# A nanobody interface with an archaeal DUF552 protein

The target was a DUF552 domain-containing protein from Archaea.

Target sequence: MEMRRSGGREVIVWKLRGKLDDDSALKFECMVLNSDYRGENILLDLRDLDEVTLMGRRSIDRVVRGARNMGASVEIIPPDSGSDAPYSILPYRKP

Starting nanobody, numbered sequentially along the chain: QVQLQESGGGLVQAGGSLRLSCAASGSTRDIYVMGWYRQAPGKEREFVAGIVGVINTDYADSVKGRFTISRDNAKNTVYLQMNSLKPEDTAVYYCAVRIIRGPGATRVRFDEFDYWGQGTQVTVSS

Backbone model:
């Protein structure tokens, strides 16, 4: 028999893919920070991002800080290079 | 597709310890949840422990404080350290994983799994 968990026993997996440029970064930030994440656990997976602009990077930082300020925990899976390095920039851009 | 290989089961006296291991191979990039069930003879499967990412863990009430789950992503391996074992811990222990493929936000429970192993027997004698 599996034990049932309350709503606080879930993790929200945010799997990002494609490019995070100035336009999509604003949409991402608005979408995420318009919700209440108090008590939530978040796993943010950045491995499949093709391109992240400077504003995209800053939007990720604001989302992470914003969620933590609401009382969420945030674990980040960075791109393969891993540390403070910028995310990979790929040649493909969405027209 | 994921293949799971469990190890570490066996016979142990009450009060003893065992460490279970489960190595995942195949399409491991999309594994977000790893964990363990158990099933004793004549009983239903019971969630034991789960880990999401490497820091978020949850446990069944019956094992809290005695069991610890951990994950080594470099080896795609999940571990279950079982201390202070009791005869009621006797069961077949199954490693299990959940895959998330598409982009976007997905709410996952610690006890929802897509694939599981063949199981390893743990027997705790009095």
């Amino acid at each position: 028999m599996e034990m049932r968990r309350s709503g606080g026993r879930e993790v929200i997996v945010w799997k990002l893919r494609g490019k995070l440029d100035d336009d999509s970064a604003l949409k991402f930030e608005c979408m995420v920070l318009n919700s209440d994440y108090r008590g939530e656990n978040i796993l943010l997976d950045l491995r499949d991002l093709d391109e992240v602009t400077l504003m995209g990077r800053r939007s990720i930082d604001r989302v992470v800080r914003g969620a933590r300020n609401m009382g969420a925990s945030v674990e980040i899976i960075p791109p393969d290079s891993g540390s403070d390095a910028p995310y990979s920039i790929l040649p493909y851009r969405k027209p | 597709q994921v293949q799971l290989q469990e190890s570490g089961g066996g016979l142990v006296q009450a009060g003893g310890s065992l460490r279970l291991s489960c190595a995942a191979s195949g399409s491991t990039r999309d594994i977000y949840v790893m964990g363990w069930y158990r099933q004793a003879p004549g009983k239903e499967r019971e969630f034991v422990a789960g880990i999401v990412g490497v820091i978020n863990t949850d446990y069944a009430d019956s094992v809290k404080g005695r069991f610890t789950i951990s994950r080594d992503n470099a080896k795609n391996t999940v571990y279950l350290q079982m201390n202070s074992l009791k005869p009621e811990d006797t069961a077949v222990y199954y490693c299990a994983v959940r895959i998330i493929r598409g982009p976007g936000a997905t709410r996952v429970r610690f006890d929802e799994f897509d694939y599981w192993g063949q199981g390893t027997q743990v027997t705790v004698s009095s």

All structures and binding outcomes reported here came from computation, not from experiment.

## The CDR3 loop and neighboring CDR2 positions

The first design placed tyrosine, valine and aspartate in place of the binder's Arg101, Pro103 and Arg109, respectively. Arg101 had made a backbone hydrogen bond to target Lys15, Pro103 had rested on target Arg17, and Arg109 had grazed several target residues, including Glu10. Predicted affinity fell sharply, and the starting sequence remained the baseline. Val103 still met Arg17, but Tyr101 made no lasting contact and Asp109 lay near the like-charged Glu10. The lost bond and the repulsion may both have contributed.

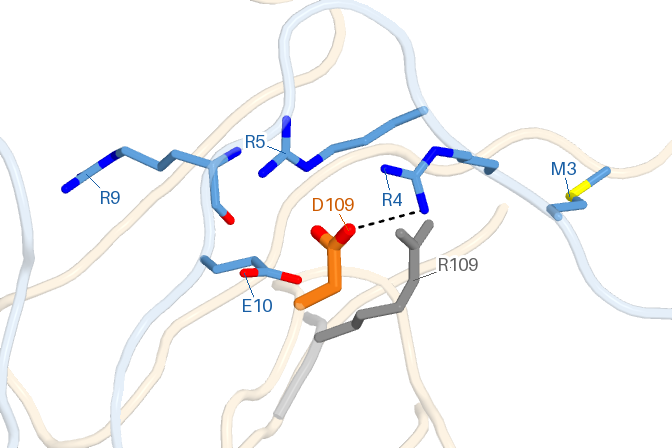
Aspartate in place of Arg109 near target Arg5, Arg9 and Glu10, with the old side chain gray, the new one orange and target residues blue. In every panel, a dashed line is a polar contact in that particular model; a bond that most other predictions lack is treated as absent in the text.

The second design had isoleucine in place of Val54, whose backbone bonded to target Glu75, and lysine in place of the loosely engaged Arg109. It was predicted to be neutral and was not retained. Ile54 kept the bond, and Lys109 lay against target Glu10. Both replacements conserved the original chemistry, which probably explains their tolerance.

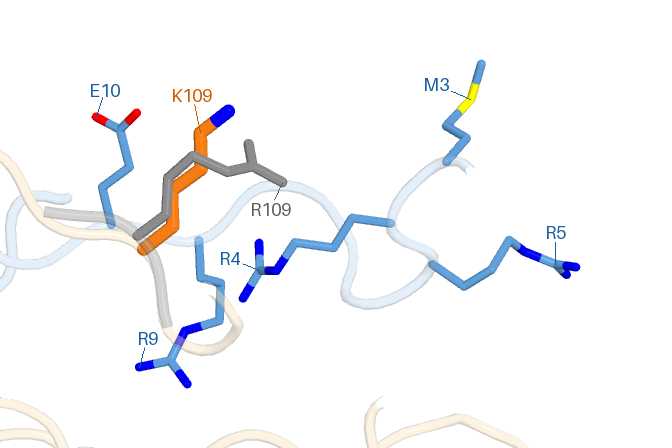
Lysine in place of Arg109 near target Arg5, Arg9 and Glu10.

Next came arginine in place of Gly102, which had only brushed target Lys15 and Arg17. This single replacement was computed to be favorable and entered the baseline. Arg102 itself scarcely reached Lys15, while binder Arg109 now lay near the like-charged target Arg5. These contacts did not explain the gain, although replacing a flexible glycine may have steadied the loop.

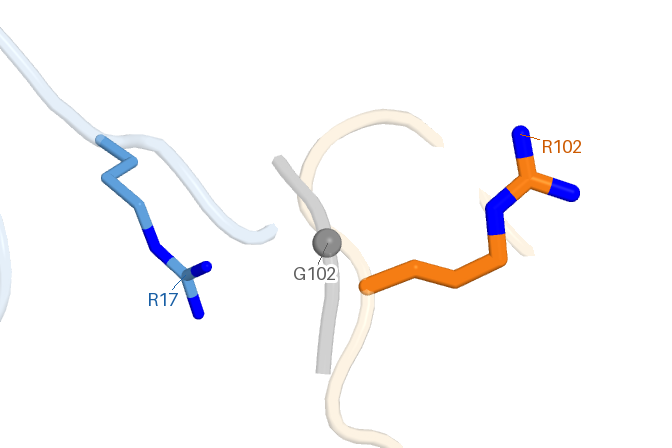
Arginine in place of Gly102, shown with target Arg17.

The fourth design combined tyrosine in place of Thr57, histidine in place of Asp58 and tryptophan in place of Arg109. Thr57 had formed a backbone hydrogen bond to target Arg9, Asp58 had grazed that residue, and Arg109 had been near target Arg5. The combination was expected to reduce affinity and was discarded. His58 settled against target Gly7 and Gly8, and Trp109 against target Arg5 and Glu10, but Tyr57 only skimmed target Lys94. The added packing apparently did not offset the lost bond to Arg9 or the removal of charged side chains.

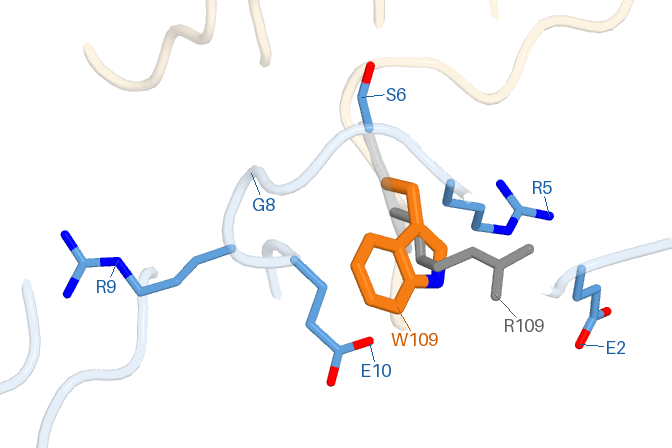
Tryptophan in place of Arg109 beside target Arg5, Arg9 and Glu10.

## Around target Glu75 and the Val11–Lys15 strand

The fifth design introduced asparagine in place of Gly53, methionine in place of Ile55 and alanine in place of Pro103. Gly53 had lain just within reach of target Leu43 and Glu75, Ile55 had packed against Glu75 and bonded to it through the backbone, and Pro103 had touched target Arg17. Predicted affinity was essentially unchanged, so the baseline stood. Asn53 contacted target Leu43 and Ile77 and hydrogen-bonded to Glu75, Met55 kept the packing without the bond, and Ala103 still met Arg17. One bond to Glu75 may simply have substituted for another.

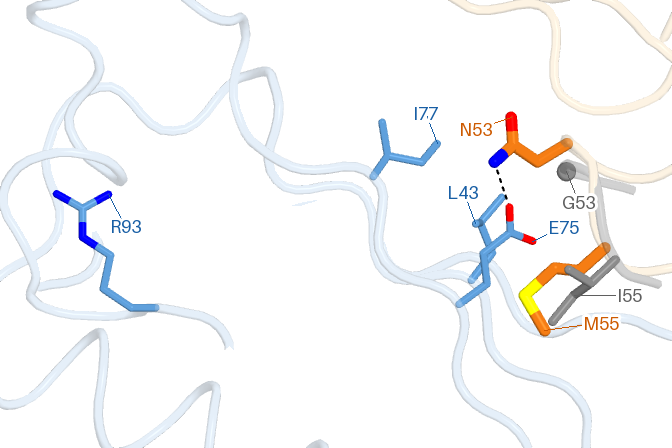
Asparagine in place of Gly53 and methionine in place of Ile55, near target Leu43, Glu75 and Ile77.

Serine in place of Gly53 was then combined with lysine in place of Arg102 and isoleucine in place of Arg107. The first two positions had made only glancing contacts, whereas Arg107 had lain across target Glu10 and Ile12 and formed salt bridges with target Glu10 and Glu40. The design was computed to be unfavorable and was dropped. Ser53 bonded to target Glu75 and Lys102 remained peripheral, but Ile107 retained only packing against Glu10. Binder Arg109 took up a salt bridge to Glu10, yet leaving the acidic pair without Arg107 was the likeliest cost.

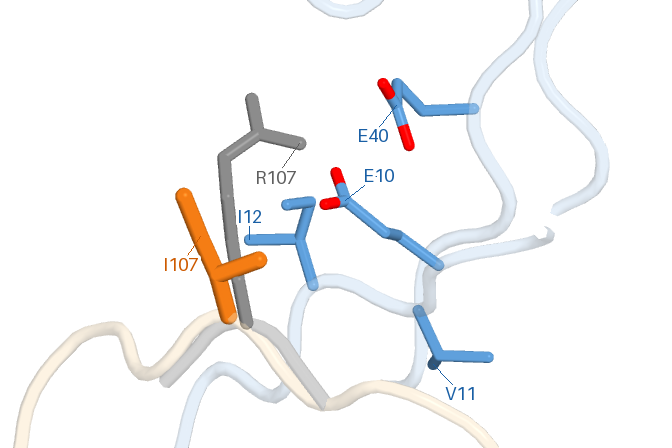
Isoleucine in place of Arg107, with target Glu10, Ile12 and Glu40.

The seventh design carried histidine in place of Asp58, at the fringe of target Arg9, and aspartate in place of Gly104, which shared a main-chain hydrogen bond with target Lys15. It was predicted to be strongly deleterious and was rejected. His58 lay against Arg9 and Asp104 kept the main-chain bond, but binder Pro103 lost contact with target Arg17, as did binder Val108 its packing on target Val11. A side chain at position 104 may have distorted the loop.

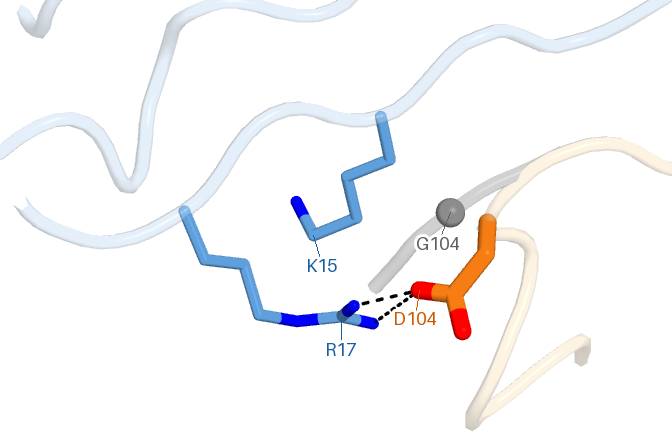
Aspartate in place of Gly104, with target Lys15 and Arg17.

The eighth design used phenylalanine in place of Tyr32, serine in place of Gly53 and glutamine in place of Asp111. Tyr32 had covered target Val13, Lys15, Leu43 and Asp45, hydrogen-bonding to Lys15 and Asp45. Gly53 had been marginal, and Asp111 had grazed target Met3 and Arg5. Predicted affinity fell, and the baseline was kept. Phe32 preserved most of the packing but lost both bonds, and Gln111 remained peripheral. Ser53 bonded to target Glu75 while binder Val54 ceased to. The missing hydroxyl was a plausible cause, since tyrosine suits a patch that mixes hydrophobic and charged groups.

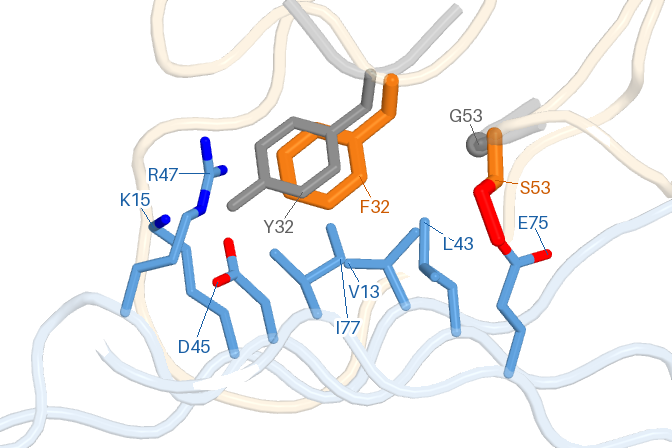
Phenylalanine in place of Tyr32 and serine in place of Gly53, with target Val13, Lys15, Leu43, Asp45 and Glu75.

There followed serine in place of Thr57, leucine in place of Ile100 and serine in place of Gly104. The original residues had, respectively, bonded to target Arg9, packed against target Val13 and paired with the backbone of target Lys15. These replacements were expected to reduce affinity greatly and were not adopted. All these contacts survived, although binder Val108 again lost its packing on target Val11. The contacts explained little, but the result was consistent with position 104 needing a backbone shape that favors glycine.

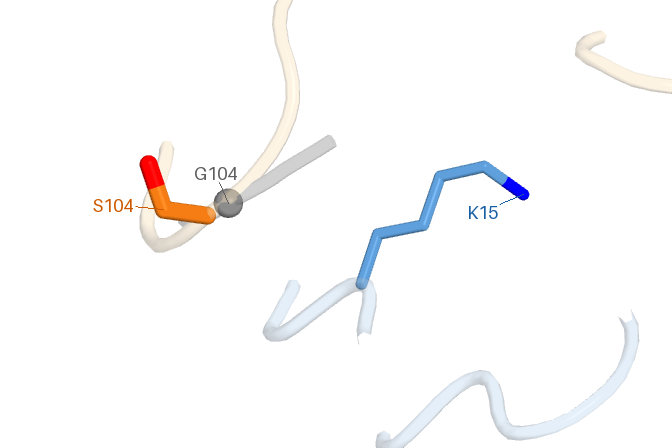
Serine in place of Gly104 beside target Lys15.

## CDR1 and the loop contacts from target Arg9 to Arg17

The tenth design had glutamine in place of Arg29 and asparagine in place of Pro103. Arg29 had packed against target Arg47, bonded to it through the backbone and formed salt bridges with target Asp48 and Asp80. Pro103 had rested on target Arg17. The pair was predicted to be deleterious and was set aside. Asn103 added a hydrogen bond to the backbone of Arg17, but Gln29 kept only the bond to Arg47. An uncharged amide probably could not replace arginine's attraction to the aspartates.

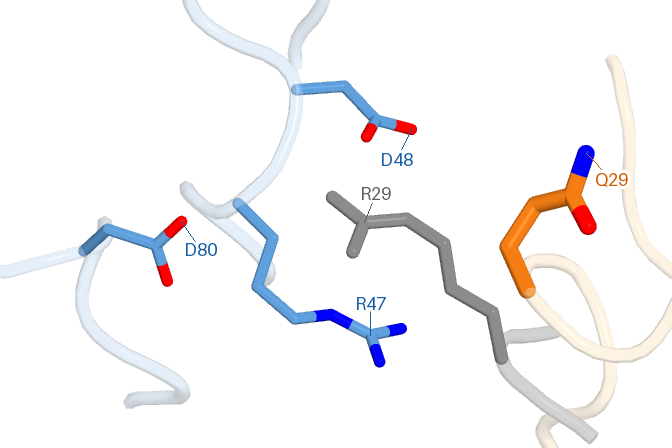
Glutamine in place of Arg29, with target Arg47, Asp48 and Asp80.

The eleventh design brought together glutamate in place of Ile55, tryptophan in place of Arg102 and isoleucine in place of Val108. Ile55 had engaged target Glu75, Arg102 had brushed target Lys15, and Val108 had paired with the backbone of target Val11 while packing against Val11 and Val13. The result was computed to be unfavorable, leaving the baseline unchanged. Ile108 preserved the valine's contacts, Trp102 hardly met the target, and Glu55 kept its contacts while bringing a like charge to Glu75. The contacts did not single out a cause.

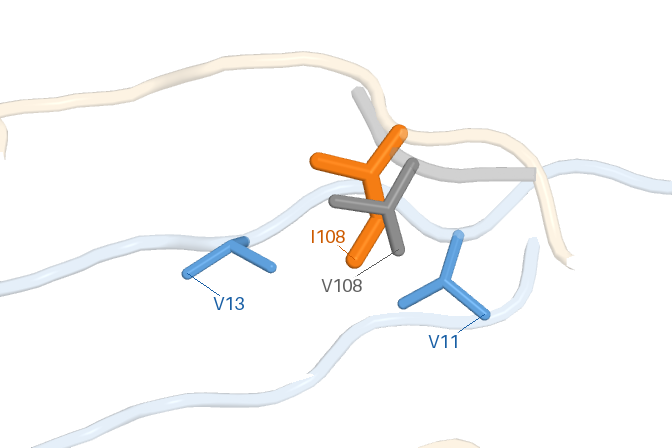
Isoleucine in place of Val108, with target Val11 and Val13.

The twelfth design placed aspartate in place of Ile55, again beside target Glu75, and serine in place of Ala105, which had packed against target Trp14. Predicted affinity rose, and both replacements joined the baseline. Ser105 hydrogen-bonded to Trp14, while binder Asp58 and Arg109 gained bonds to the backbone of target Arg9 and Arg5, respectively. Asp55 lost the isoleucine's contacts and sat near the like-charged Glu75. The small serine hydroxyl offered a plausible benefit, though its effect was not isolated.

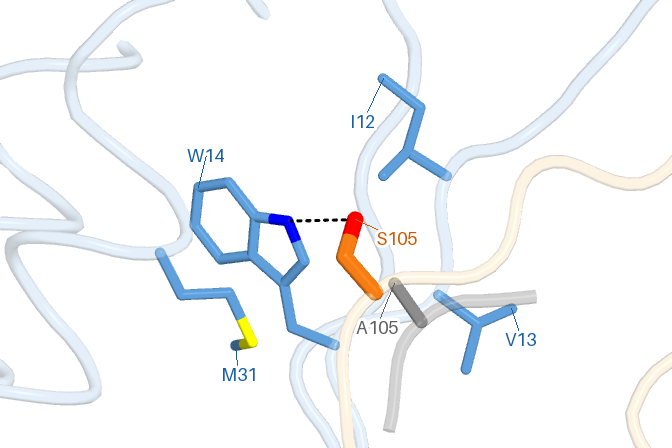
Serine in place of Ala105, with target Trp14, Ile12 and Met31.

The thirteenth design contained leucine in place of Val52, glutamine in place of Ile99 and leucine in place of Phe110. Val52 had touched target Val11, and Ile99 had made no consistent contact. Phe110 had paired with the backbone of target Arg9 and lain along Arg9, Glu10 and Val11. The set was expected to enhance affinity and became the baseline. Leu52 reached target Leu43 as well as Val11, Leu110 kept all but the Glu10 contact, and Gln99 stayed clear of the target. Binder Glu112 also gained a salt bridge to target Arg4. Together, the leucines may have fitted the hydrophobic surface around Val11 more closely.

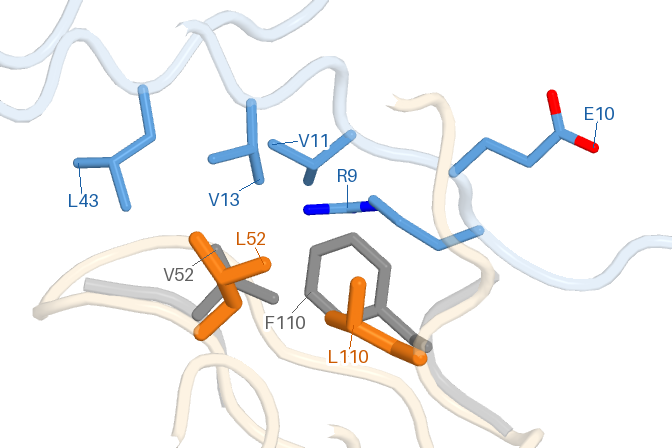
Leucine in place of both Phe110 and Val52, with target Arg9, Val11, Val13 and Leu43.

## The interface rim and the strand beside target Glu40

Lysine in place of Arg102, which had skimmed target Lys15, was then examined alone. It was predicted to be neutral and was not carried forward. Lys102 was equally peripheral, suggesting that either long, basic side chain served here.

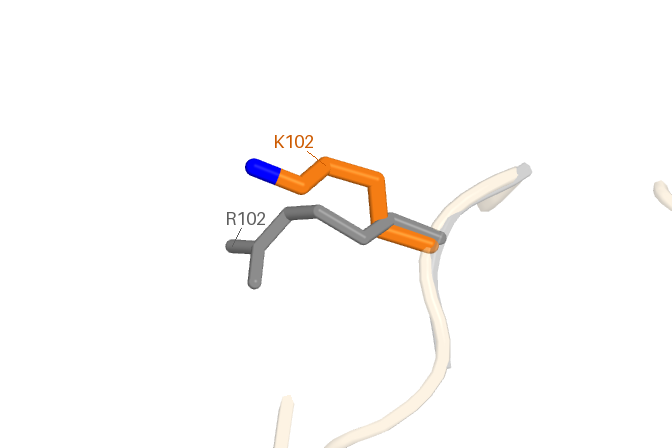
Lysine in place of Arg102, with no target residue near enough to be drawn.

The fifteenth design had serine in place of Tyr59, a residue in faint contact with target Arg5. Predicted affinity held level, and tyrosine was retained. Ser59 made the same faint contact, so the aromatic ring seemed to contribute little.

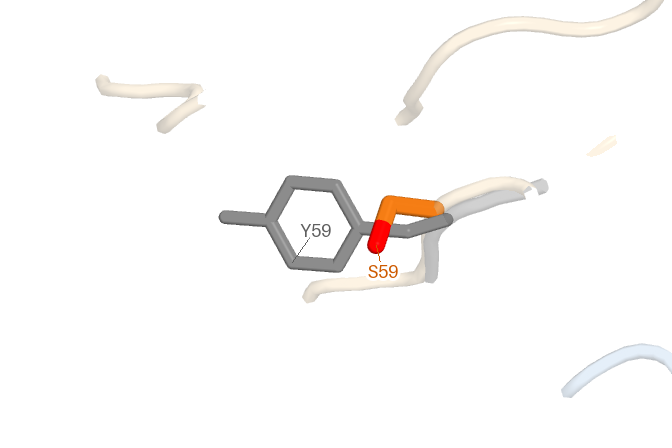
Serine in place of Tyr59, with no target residue within drawing range.

Histidine in place of Tyr59 altered the same marginal contact with target Arg5. This too was computed to be neutral, and the baseline stood. His59 only grazed Arg5, consistent with a position largely outside the interface.

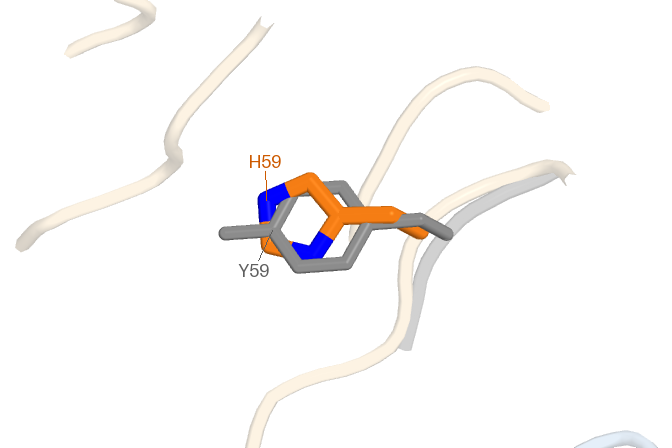
Histidine in place of Tyr59, with no target residue close enough to show.

The seventeenth design had valine in place of both Gly104, the backbone partner of target Lys15, and Arg107, the salt-bridge partner of target Glu10 and Glu40. Predicted affinity fell steeply, and neither replacement was kept. Val104 preserved the main-chain bond, while Val107 merely touched Glu10, with which binder Arg109 again formed a salt bridge. Loop strain and the loss of Arg107's charge pairing could both have been responsible.

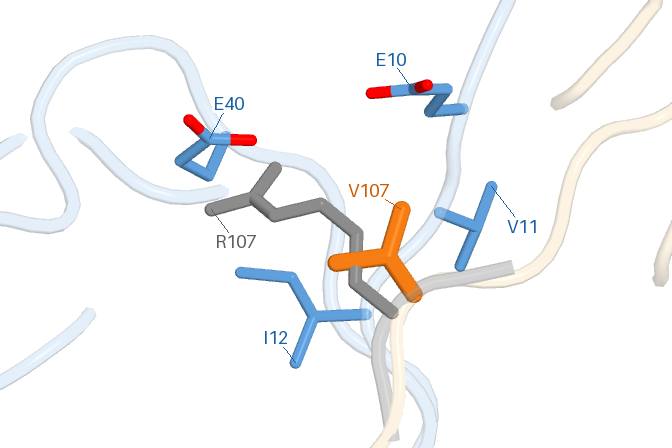
Valine in place of Arg107, with target Glu10, Ile12 and Glu40.

The eighteenth design combined methionine in place of Asp55, tyrosine in place of Arg107 and glycine in place of Val108. Asp55 had lain near target Glu75, Arg107 had bridged target Glu10 and Glu40, and Val108 had both bonded to and packed against target Val11. It was computed to be highly unfavorable and was rejected. Met55 bonded to Glu75 and reached target Pro95, but Tyr107 contacted only target Ile12, and Gly108 kept only the backbone bond. Losing salt bridges and hydrophobic packing along the same strand probably outweighed any gain from methionine.

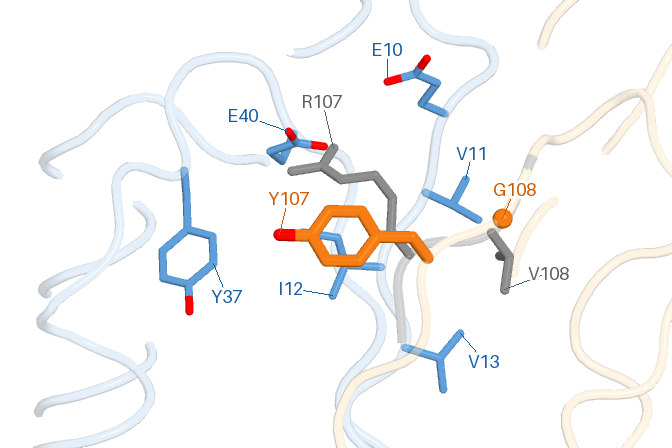
Tyrosine in place of Arg107 and glycine in place of Val108, with target Glu10, Val11, Ile12 and Glu40.

## The interface as a whole

The best design was the thirteenth, carrying Leu52, Asp55, Gln99, Arg102, Ser105 and Leu110. Its interface was modelled with confidence, and its predicted affinity was far above that of the starting nanobody.

Final sequence: QVQLQESGGGLVQAGGSLRLSCAASGSTRDIYVMGWYRQAPGKEREFVAGILGVDNTDYADSVKGRFTISRDNAKNTVYLQMNSLKPEDTAVYYCAVRQIRRPGSTRVRLDEFDYWGQGTQVTVSS

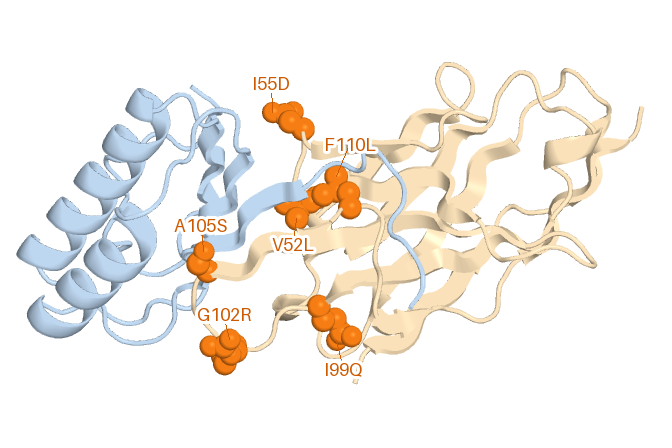
The final complex, with the target pale blue, the binder pale orange and side chains that differ from the start as orange spheres.

The predictions favored a CDR3 that ran alongside the target strand, with binder positions 104, 106, 108 and 110 bonding to the backbone of target Lys15, Val13, Val11 and Arg9. Aliphatic side chains at binder positions 52, 100, 108 and 110 suited the surface formed by target Val11, Val13 and Leu43. Around this core, the favored binder residues were Arg107 for target Glu10 and Glu40, Arg29 for target Asp48 and Asp80, Tyr32 for target Lys15 and Asp45, and Ser105 for target Trp14. Acidic binder residues at 58, 111 and 112 complemented target Arg4 and Arg5. Position 102 took arginine or lysine in preference to glycine, and position 59 was permissive.

The predictions argued against any of the side chains tried at binder position 104, removal of the charge at 29 or 107, loss of the hydroxyl at 32, and aspartate at 109. Because these replacements all came in combinations, their individual costs remained inferences.